The target is ParE, a plasmid stabilization system protein from Burkholderiaceae. Its binding site spans helices, strands and loops, with a largely hydrophobic surface and several charged side chains.

Target sequence: MGQAKLKLLILEEAQEDTKDLCRYILRSFSAETWKQTSAELAVTFGNIRQFPQSGYVPAELSDFGCLNFREALSGRNRAIYGVCDDAIYIHFVTDTRRDLRTLLQKRLLRSRW

The starting design is a helical minibinder of 93 residues: MSAEAEEIARRYEKQMIRARRRYIRKIKKAAEDDDDAREKIRKLYRKMKMSLLILLLEFGMDLYRYAHKNGIDPSSLAGPVDAVKRFILFLLD

Structure prediction before any mutation:
């Protein structure tokens, strides 16, 4: 049955997104805000594992006919993920106000693995 | 370097070529317009770029899935990733 939880894999670039978010929050707000944000992300990842198909396809992708990725909100942030038969892949963790085109452009220019 | 990873890269490079051709055809049609074609062409170029970036995202997911299913460290697949990124930069030049 499809009731067993899929493994959730946070891709290296999404791990870097999370580190960038942490640095931003610690610099601009507080450690308390980061604790709350990271707890919200953990709940969101748990919800994604429980209900992988519950996220919405980001409009930025659906406008181009790409329906392979979903987003789940986590406070002011979002996780953008793909669901495959073997695992859930977290591709981005970002503030909801950041434009996905900009994030993709950054991925194109970033030093590789 | 895995031959399968290179085959995945070639499949997405083909899709990138096709996507680019679609937008180049639309840009050529827009250039035949005697109205303000500059803004229309600029919008089409931005859409072409976004389409190629979305293909890069899909390629990344397929490559990570391949790595995960085969117990391969994703860092060993940097070659195909770099090749696809350079190909996109070439197409956008």
């Amino acid at each position: 049955m499809g009731q067993a939880k899929l493994k959730l894999l946070i891709l290296e670039e999404a791990q870097e997104d999370t580190k960038d978010l942490c640095r931003y929050i610690l610099r601009s707000f507080s450690a308390e805000t980061w604790k709350q944000t990271s707890a919200e992300l953990a709940v969101t990842f748990g919800n994604i594992r429980q209900f992988p198909q519950s996220g919405y396809v980001p409009a930025e992708l659906s406008d181009f006919g790409c329906l392979n990725f979903r987003e789940a909100l986590s406070g002011r942030n979002r996780a953008i993920y793909g669901v495959c038969d073997d695992a859930i892949y977290i591709h981005f963790v970002t503030d909801t106000r950041r434009d996905l085109r900009t994030l993709l452009q950054k991925r194109l220019l970033r030093s590789r693995w | 370097m895995s031959a399968e990873a290179e085959e995945i890269a070639r499949r997405y490079e083909k899709q990138m070529i096709r996507a680019r051709r679609r937008y180049i055809r639309k840009i050529k049609k827009a250039a035949e317009d005697d109205d303000d074609a500059r803004e229309k062409i600029r919008k089409l170029y931005r859409k072409m770029k976004m389409s190629l970036l979305i293909l890069l995202l899909e390629f990344g997911m397929d490559l990570y899935r391949y790595a995960h299913k085969n117990g391969i460290d994703p860092s060993s697949l940097a070659g195909p990733v770099d090749a696809v990124k350079r190909f996109i930069l070439f197409l956008l030049d």

All structures and outcomes here are computed, so every change in binding is a prediction rather than a measurement. Each variant makes two mutations in the running best, initially the starting design.

## Variant 1: positions 65 and 77

R to G at position 65 with L to R at position 77 is expected to hurt badly. Binder R65, on helix 2, lies against target C84 and Y89 and forms salt bridges with D85 and D86, while binder L77 has no stable target contact. The variant cannot be placed reliably. Glycine removes the interacting side chain and may loosen the helix, though either mutation could be responsible.

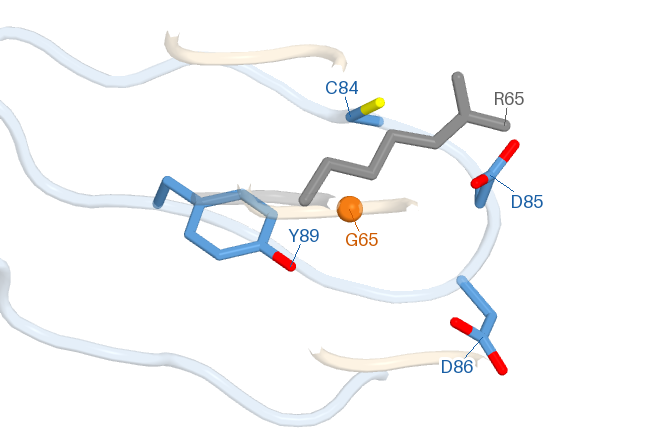
R to G at position 65, with the old side chain in gray, the new residue in orange, and target C84, D85, D86 and Y89 in blue. The close-ups each come from a single predicted structure, whose polar contacts are dashed; the text follows the consensus of the predictions, so the two can differ.

## Variant 2: positions 54 and 64

I to L at position 54 with Y to F at position 64 underperforms greatly in silico. Leucine keeps target L61 and F64 but loses C66, while phenylalanine retains target L11 and Y89. Binder R65 also slips off target Y89. Side-chain branching at position 54 may matter to the fit.

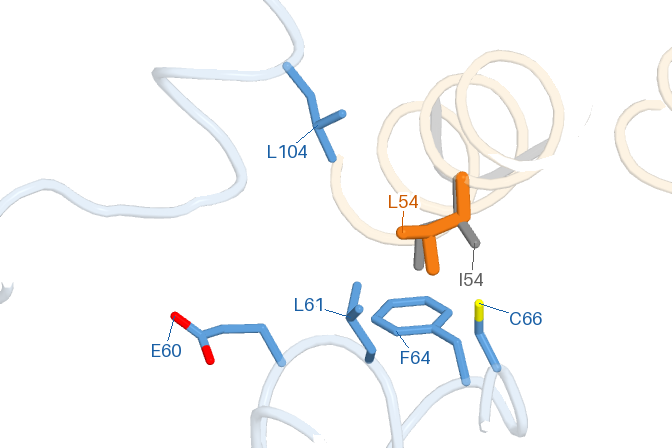
I to L at position 54, with target L61, F64 and C66.

## Variant 3: positions 53 and 82

L to F at position 53 with D to A at position 82 is predicted to be deleterious. The ring adds target R101 to leucine's contacts with L104, Q105 and L108, and alanine gives up a glancing contact with target R112. Despite gains elsewhere, binder L57 and M61 lose target H91, and binder H68 loses target Y89. The extra bulk may shift helix 2.

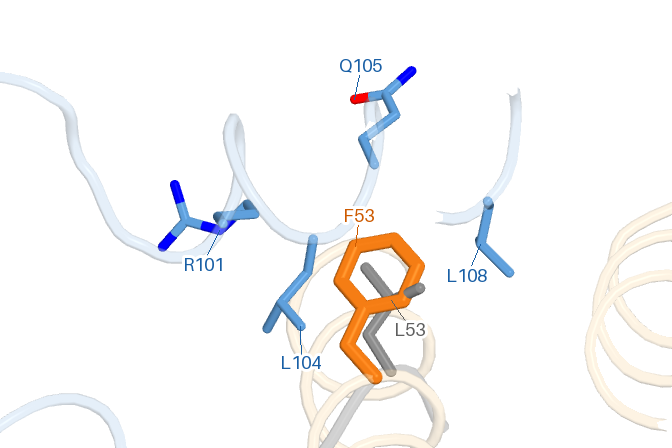
L to F at position 53, with target R101, L104, Q105 and L108.

## Variant 4: positions 50 and 65

M to F at position 50 with R to V at position 65 is expected to hurt considerably. Position 50 trades target L104 for the polar Q105, plausibly a poorer partner for a hydrophobic side chain. Valine still meets target C84 and Y89 but cannot form arginine's salt bridges.

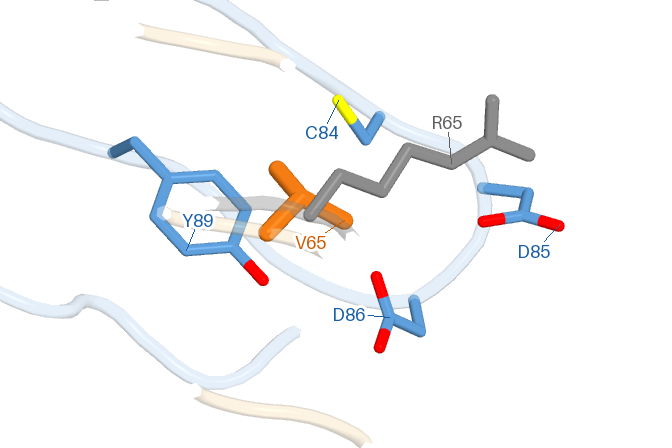
R to V at position 65, with target C84, D85, D86 and Y89.

## Variant 5: positions 57 and 81

L to A at position 57 with V to I at position 81 is predicted to be strongly deleterious. Binder L57 nestles among target F69, H91, F92 and L104, whereas binder V81 only grazes target R112. No dependable pose emerges, probably because alanine is too small to fill this largely aromatic pocket.

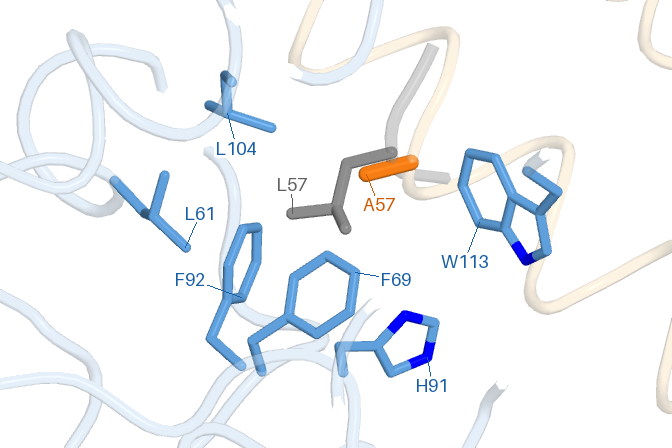
L to A at position 57, with target F69, H91, F92 and L104.

## Variant 6: positions 77 and 88

With L to K at position 77 and I to D at position 88, the design underperforms severely in silico, and its placement is uncertain. Of these two helix 3 residues, only I88 has a steady partner, target L108. Aspartate would suit that nonpolar neighbor poorly, and either new charge might disturb the binder's fold.

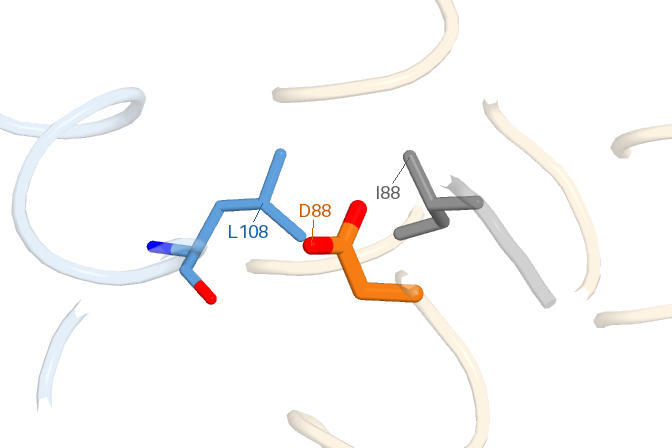
I to D at position 88 near target L108, with the variant laid onto the earlier pose.

## Variant 7: positions 58 and 65

E to N at position 58 with R to K at position 65 is expected to hurt greatly. Asparagine keeps target F69 and the hydrogen bond to N68 but loses C66. Lysine retains only target C84, and binder H68 and K69 lose their polar links to target D86 and D85. Keeping the positive charge appears insufficient to preserve this network.

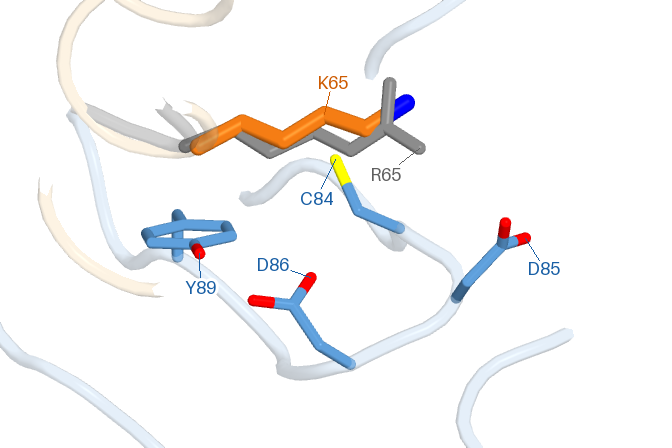
R to K at position 65, with target C84, D85, D86 and Y89.

## Variant 8: positions 77 and 86

L to M at position 77 with R to A at position 86 is predicted to be neutral and is not kept. Neither position engages the target steadily, before or after, which likely explains the tolerance.

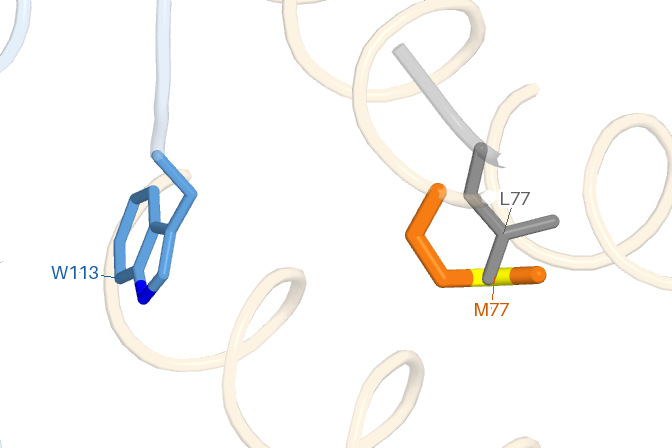
L to M at position 77, with target W113.

## Variant 9: positions 46 and 58

R to Q at position 46 with E to L at position 58 underperforms by a wide margin in silico. The binder docks differently: position 46 moves from near target R101 to C84 and Y89, and position 58 leaves target C66, N68 and F69 for R101, L104 and Q105. The original charges may help orient the helix.

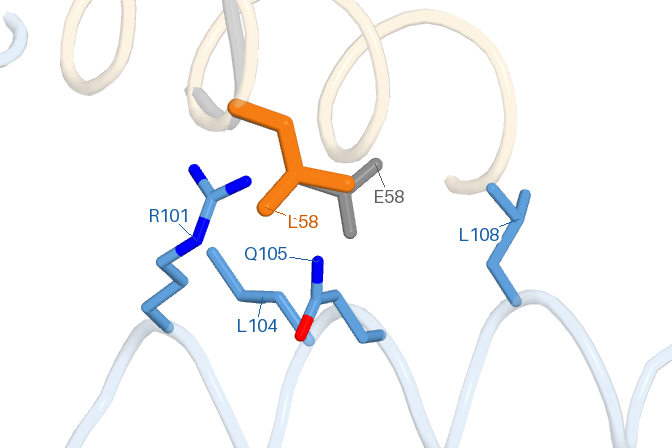
E to L at position 58 with target R101, L104, Q105 and L108, the old binder laid onto the new pose.

## Variant 10: positions 65 and 85

R to M at position 65 with K to D at position 85 is predicted to be highly deleterious. Binder K85 rests on target L108 and hydrogen-bonds to the backbone of R107. Aspartate cannot donate that bond, and methionine cannot replace the salt bridges of binder R65. Both losses may count, but there is no reliable pose to inspect.

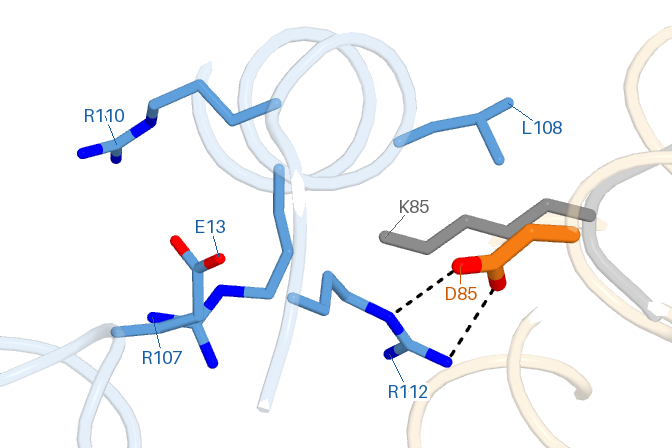
K to D at position 85, with target R107, L108 and R112.

## Variant 11: positions 16 and 47

M to L at position 16 with K to R at position 47 is expected to help, and this variant becomes the running best. Arginine keeps lysine's contact with target F64 and adds a salt bridge to D63. That is a plausible source of the gain, although position 16, with no steady target contact, could act through the fold.

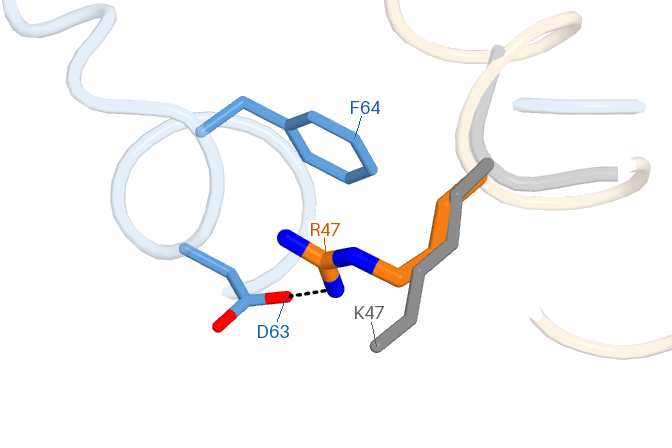
K to R at position 47, with target D63 and F64.

## Variant 12: positions 51 and 85

S to A at position 51 with K to N at position 85 underperforms sharply in silico. Position 51 stays against target F64. In the running best, binder K85 pairs with target E13 and bonds to the backbones of R107 and R110. Asparagine exchanges these for a backbone bond to target L108, suggesting that lysine's reach and charge matter.

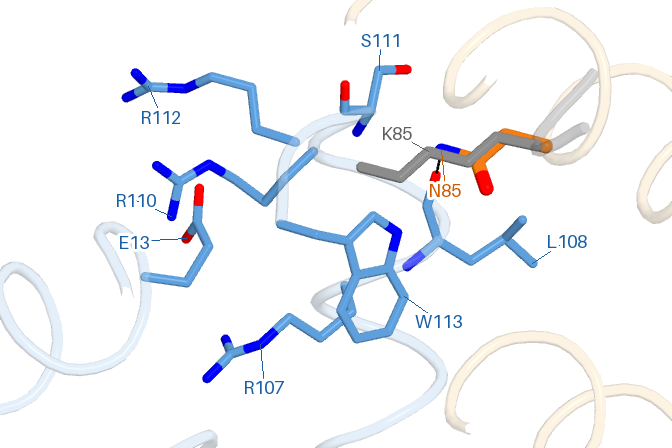
K to N at position 85, with target E13, R107, L108 and R110.

## Variant 13: positions 53 and 64

L to P at position 53 with Y to A at position 64 is expected to make little difference, so the running best stands. Proline keeps target L104 but loses Q105 and L108, while alanine still touches target L11 and Y89. Proline usually strains a helix, but new hydrogen bonds to target D63 and Q105 may compensate.

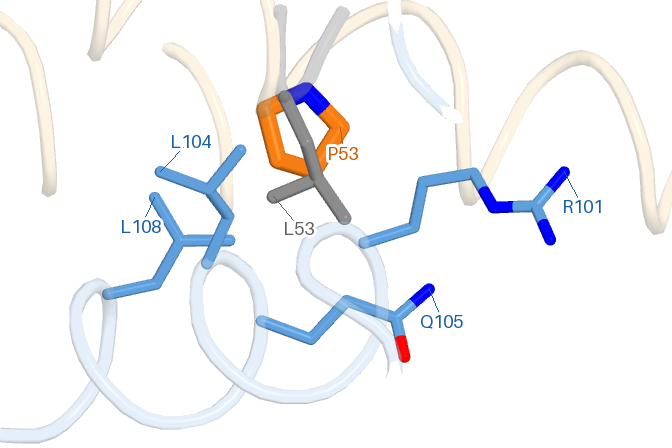
L to P at position 53, with target L104, Q105 and L108.

## Variant 14: positions 61 and 65

M to H at position 61 with R to V at position 65 outperforms the running best in silico and replaces it. Histidine keeps target F69, G82 and H91, trades C84 for Y89, and adds a hydrogen bond to H91. Its polar ring seems well suited to these aromatic neighbors. Binder R65 already lacks its salt bridges in the preceding design, so valine, which keeps target C84 and Y89, may sacrifice less than in variant 4.

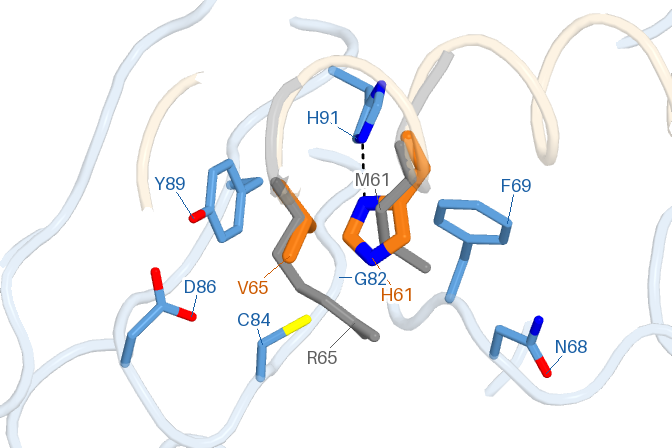
M to H at position 61 and R to V at position 65, with target F69, C84, Y89 and H91.

## Variant 15: positions 49 and 51

K to Q at position 49 with S to E at position 51 is predicted to be beneficial, and both mutations carry forward. Glutamine brushes target R101, where lysine had no steady contact, and the backbone of binder R46 gains a hydrogen bond to that arginine. Glutamate, like serine, lies against target F64. Removing a positive charge near target R101 may ease repulsion.

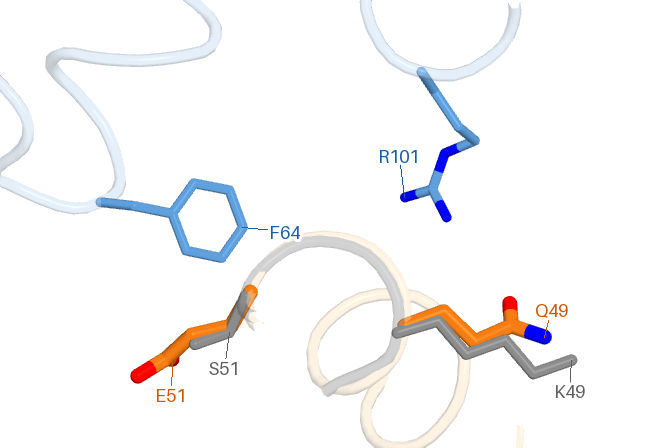
K to Q at position 49 and S to E at position 51, with target F64 and R101.

## Variant 16: positions 47 and 85

R to M at position 47 with K to A at position 85 is expected to hurt. Methionine keeps target F64 but loses the bonds to D63. Alanine loses target E13 and the backbone bonds to R107, R110 and R112, and hardly reaches L108. The missing polar anchors probably outweigh new packing elsewhere.

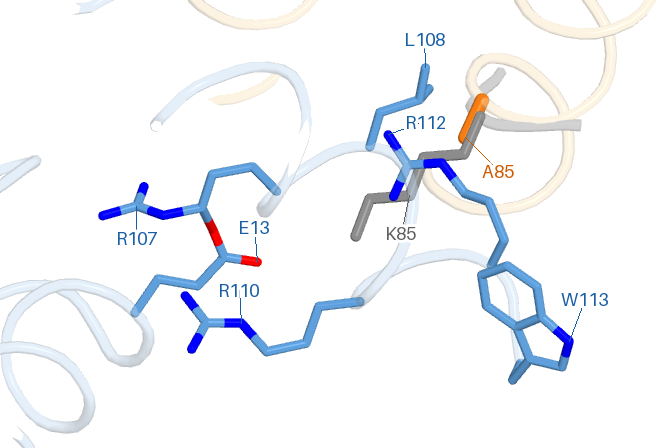
K to A at position 85, with target E13, R107, L108, R110 and R112.

## Variant 17: positions 57 and 72

L to E at position 57 with I to L at position 72 underperforms in silico. Glutamate loses target L61 but gains a hydrogen bond to H91 and a salt bridge to R107, while loop position 72 still has no stable target contact. Burying a charge likely costs more than the new bonds return.

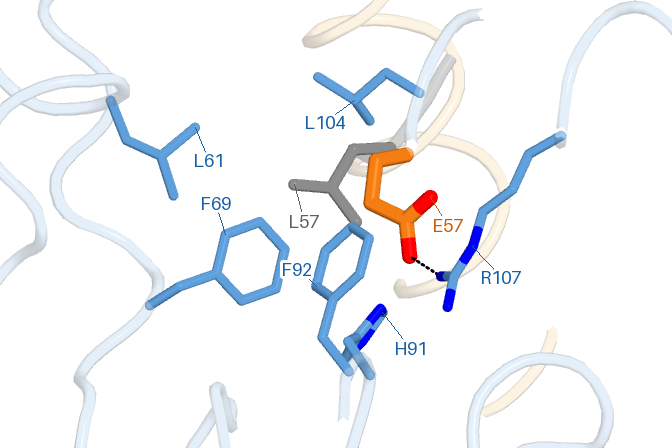
L to E at position 57, with target L61, F69, H91, F92 and R107.

## The final design

Variant 15 is the overall best and far outperforms the start in silico. Its mutations leave the binder with L16, R47, Q49, E51, H61 and V65.

Final sequence: MSAEAEEIARRYEKQLIRARRRYIRKIKKAAEDDDDAREKIRKLYRRMQMELLILLLEFGHDLYVYAHKNGIDPSSLAGPVDAVKRFILFLLD

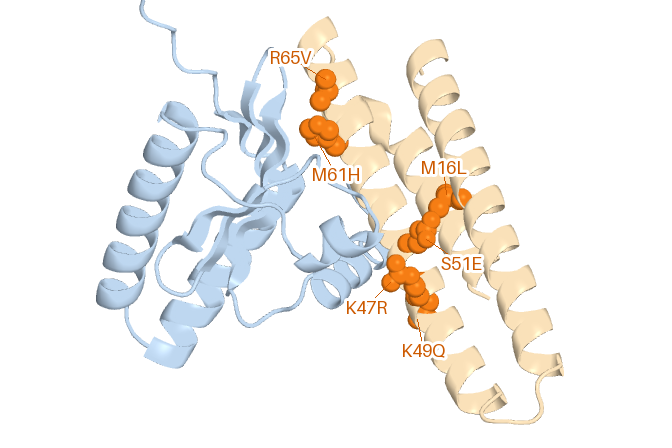
The final complex, with the target in pale blue, the binder in pale orange, and side chains that differ from the start as orange spheres.

## What ParE wants from a binder

The predictions favor a hydrophobic face on binder helix 2, with M50 and I54 against target F64 and leucine at position 57 among target L61, F69, H91, F92 and L104. Further along, they favor histidine at position 61, bonding to target H91, together with valine at position 65. On helix 3, nonpolar I88 and L89 cover target L108.

Around this core, they favor long, positive side chains: arginine at position 47 for target D63, and lysine at position 85 for target E13 and the backbone near the target's C terminus. Neutral glutamine at position 49 is favored alongside glutamate at position 51.

They disfavor shrinking or charging position 57, an acid at position 88, replacing lysine at position 85 or glutamate at position 58, and phenylalanine at position 50 or 53. Because the mutations come in pairs, each single-position preference remains an inference.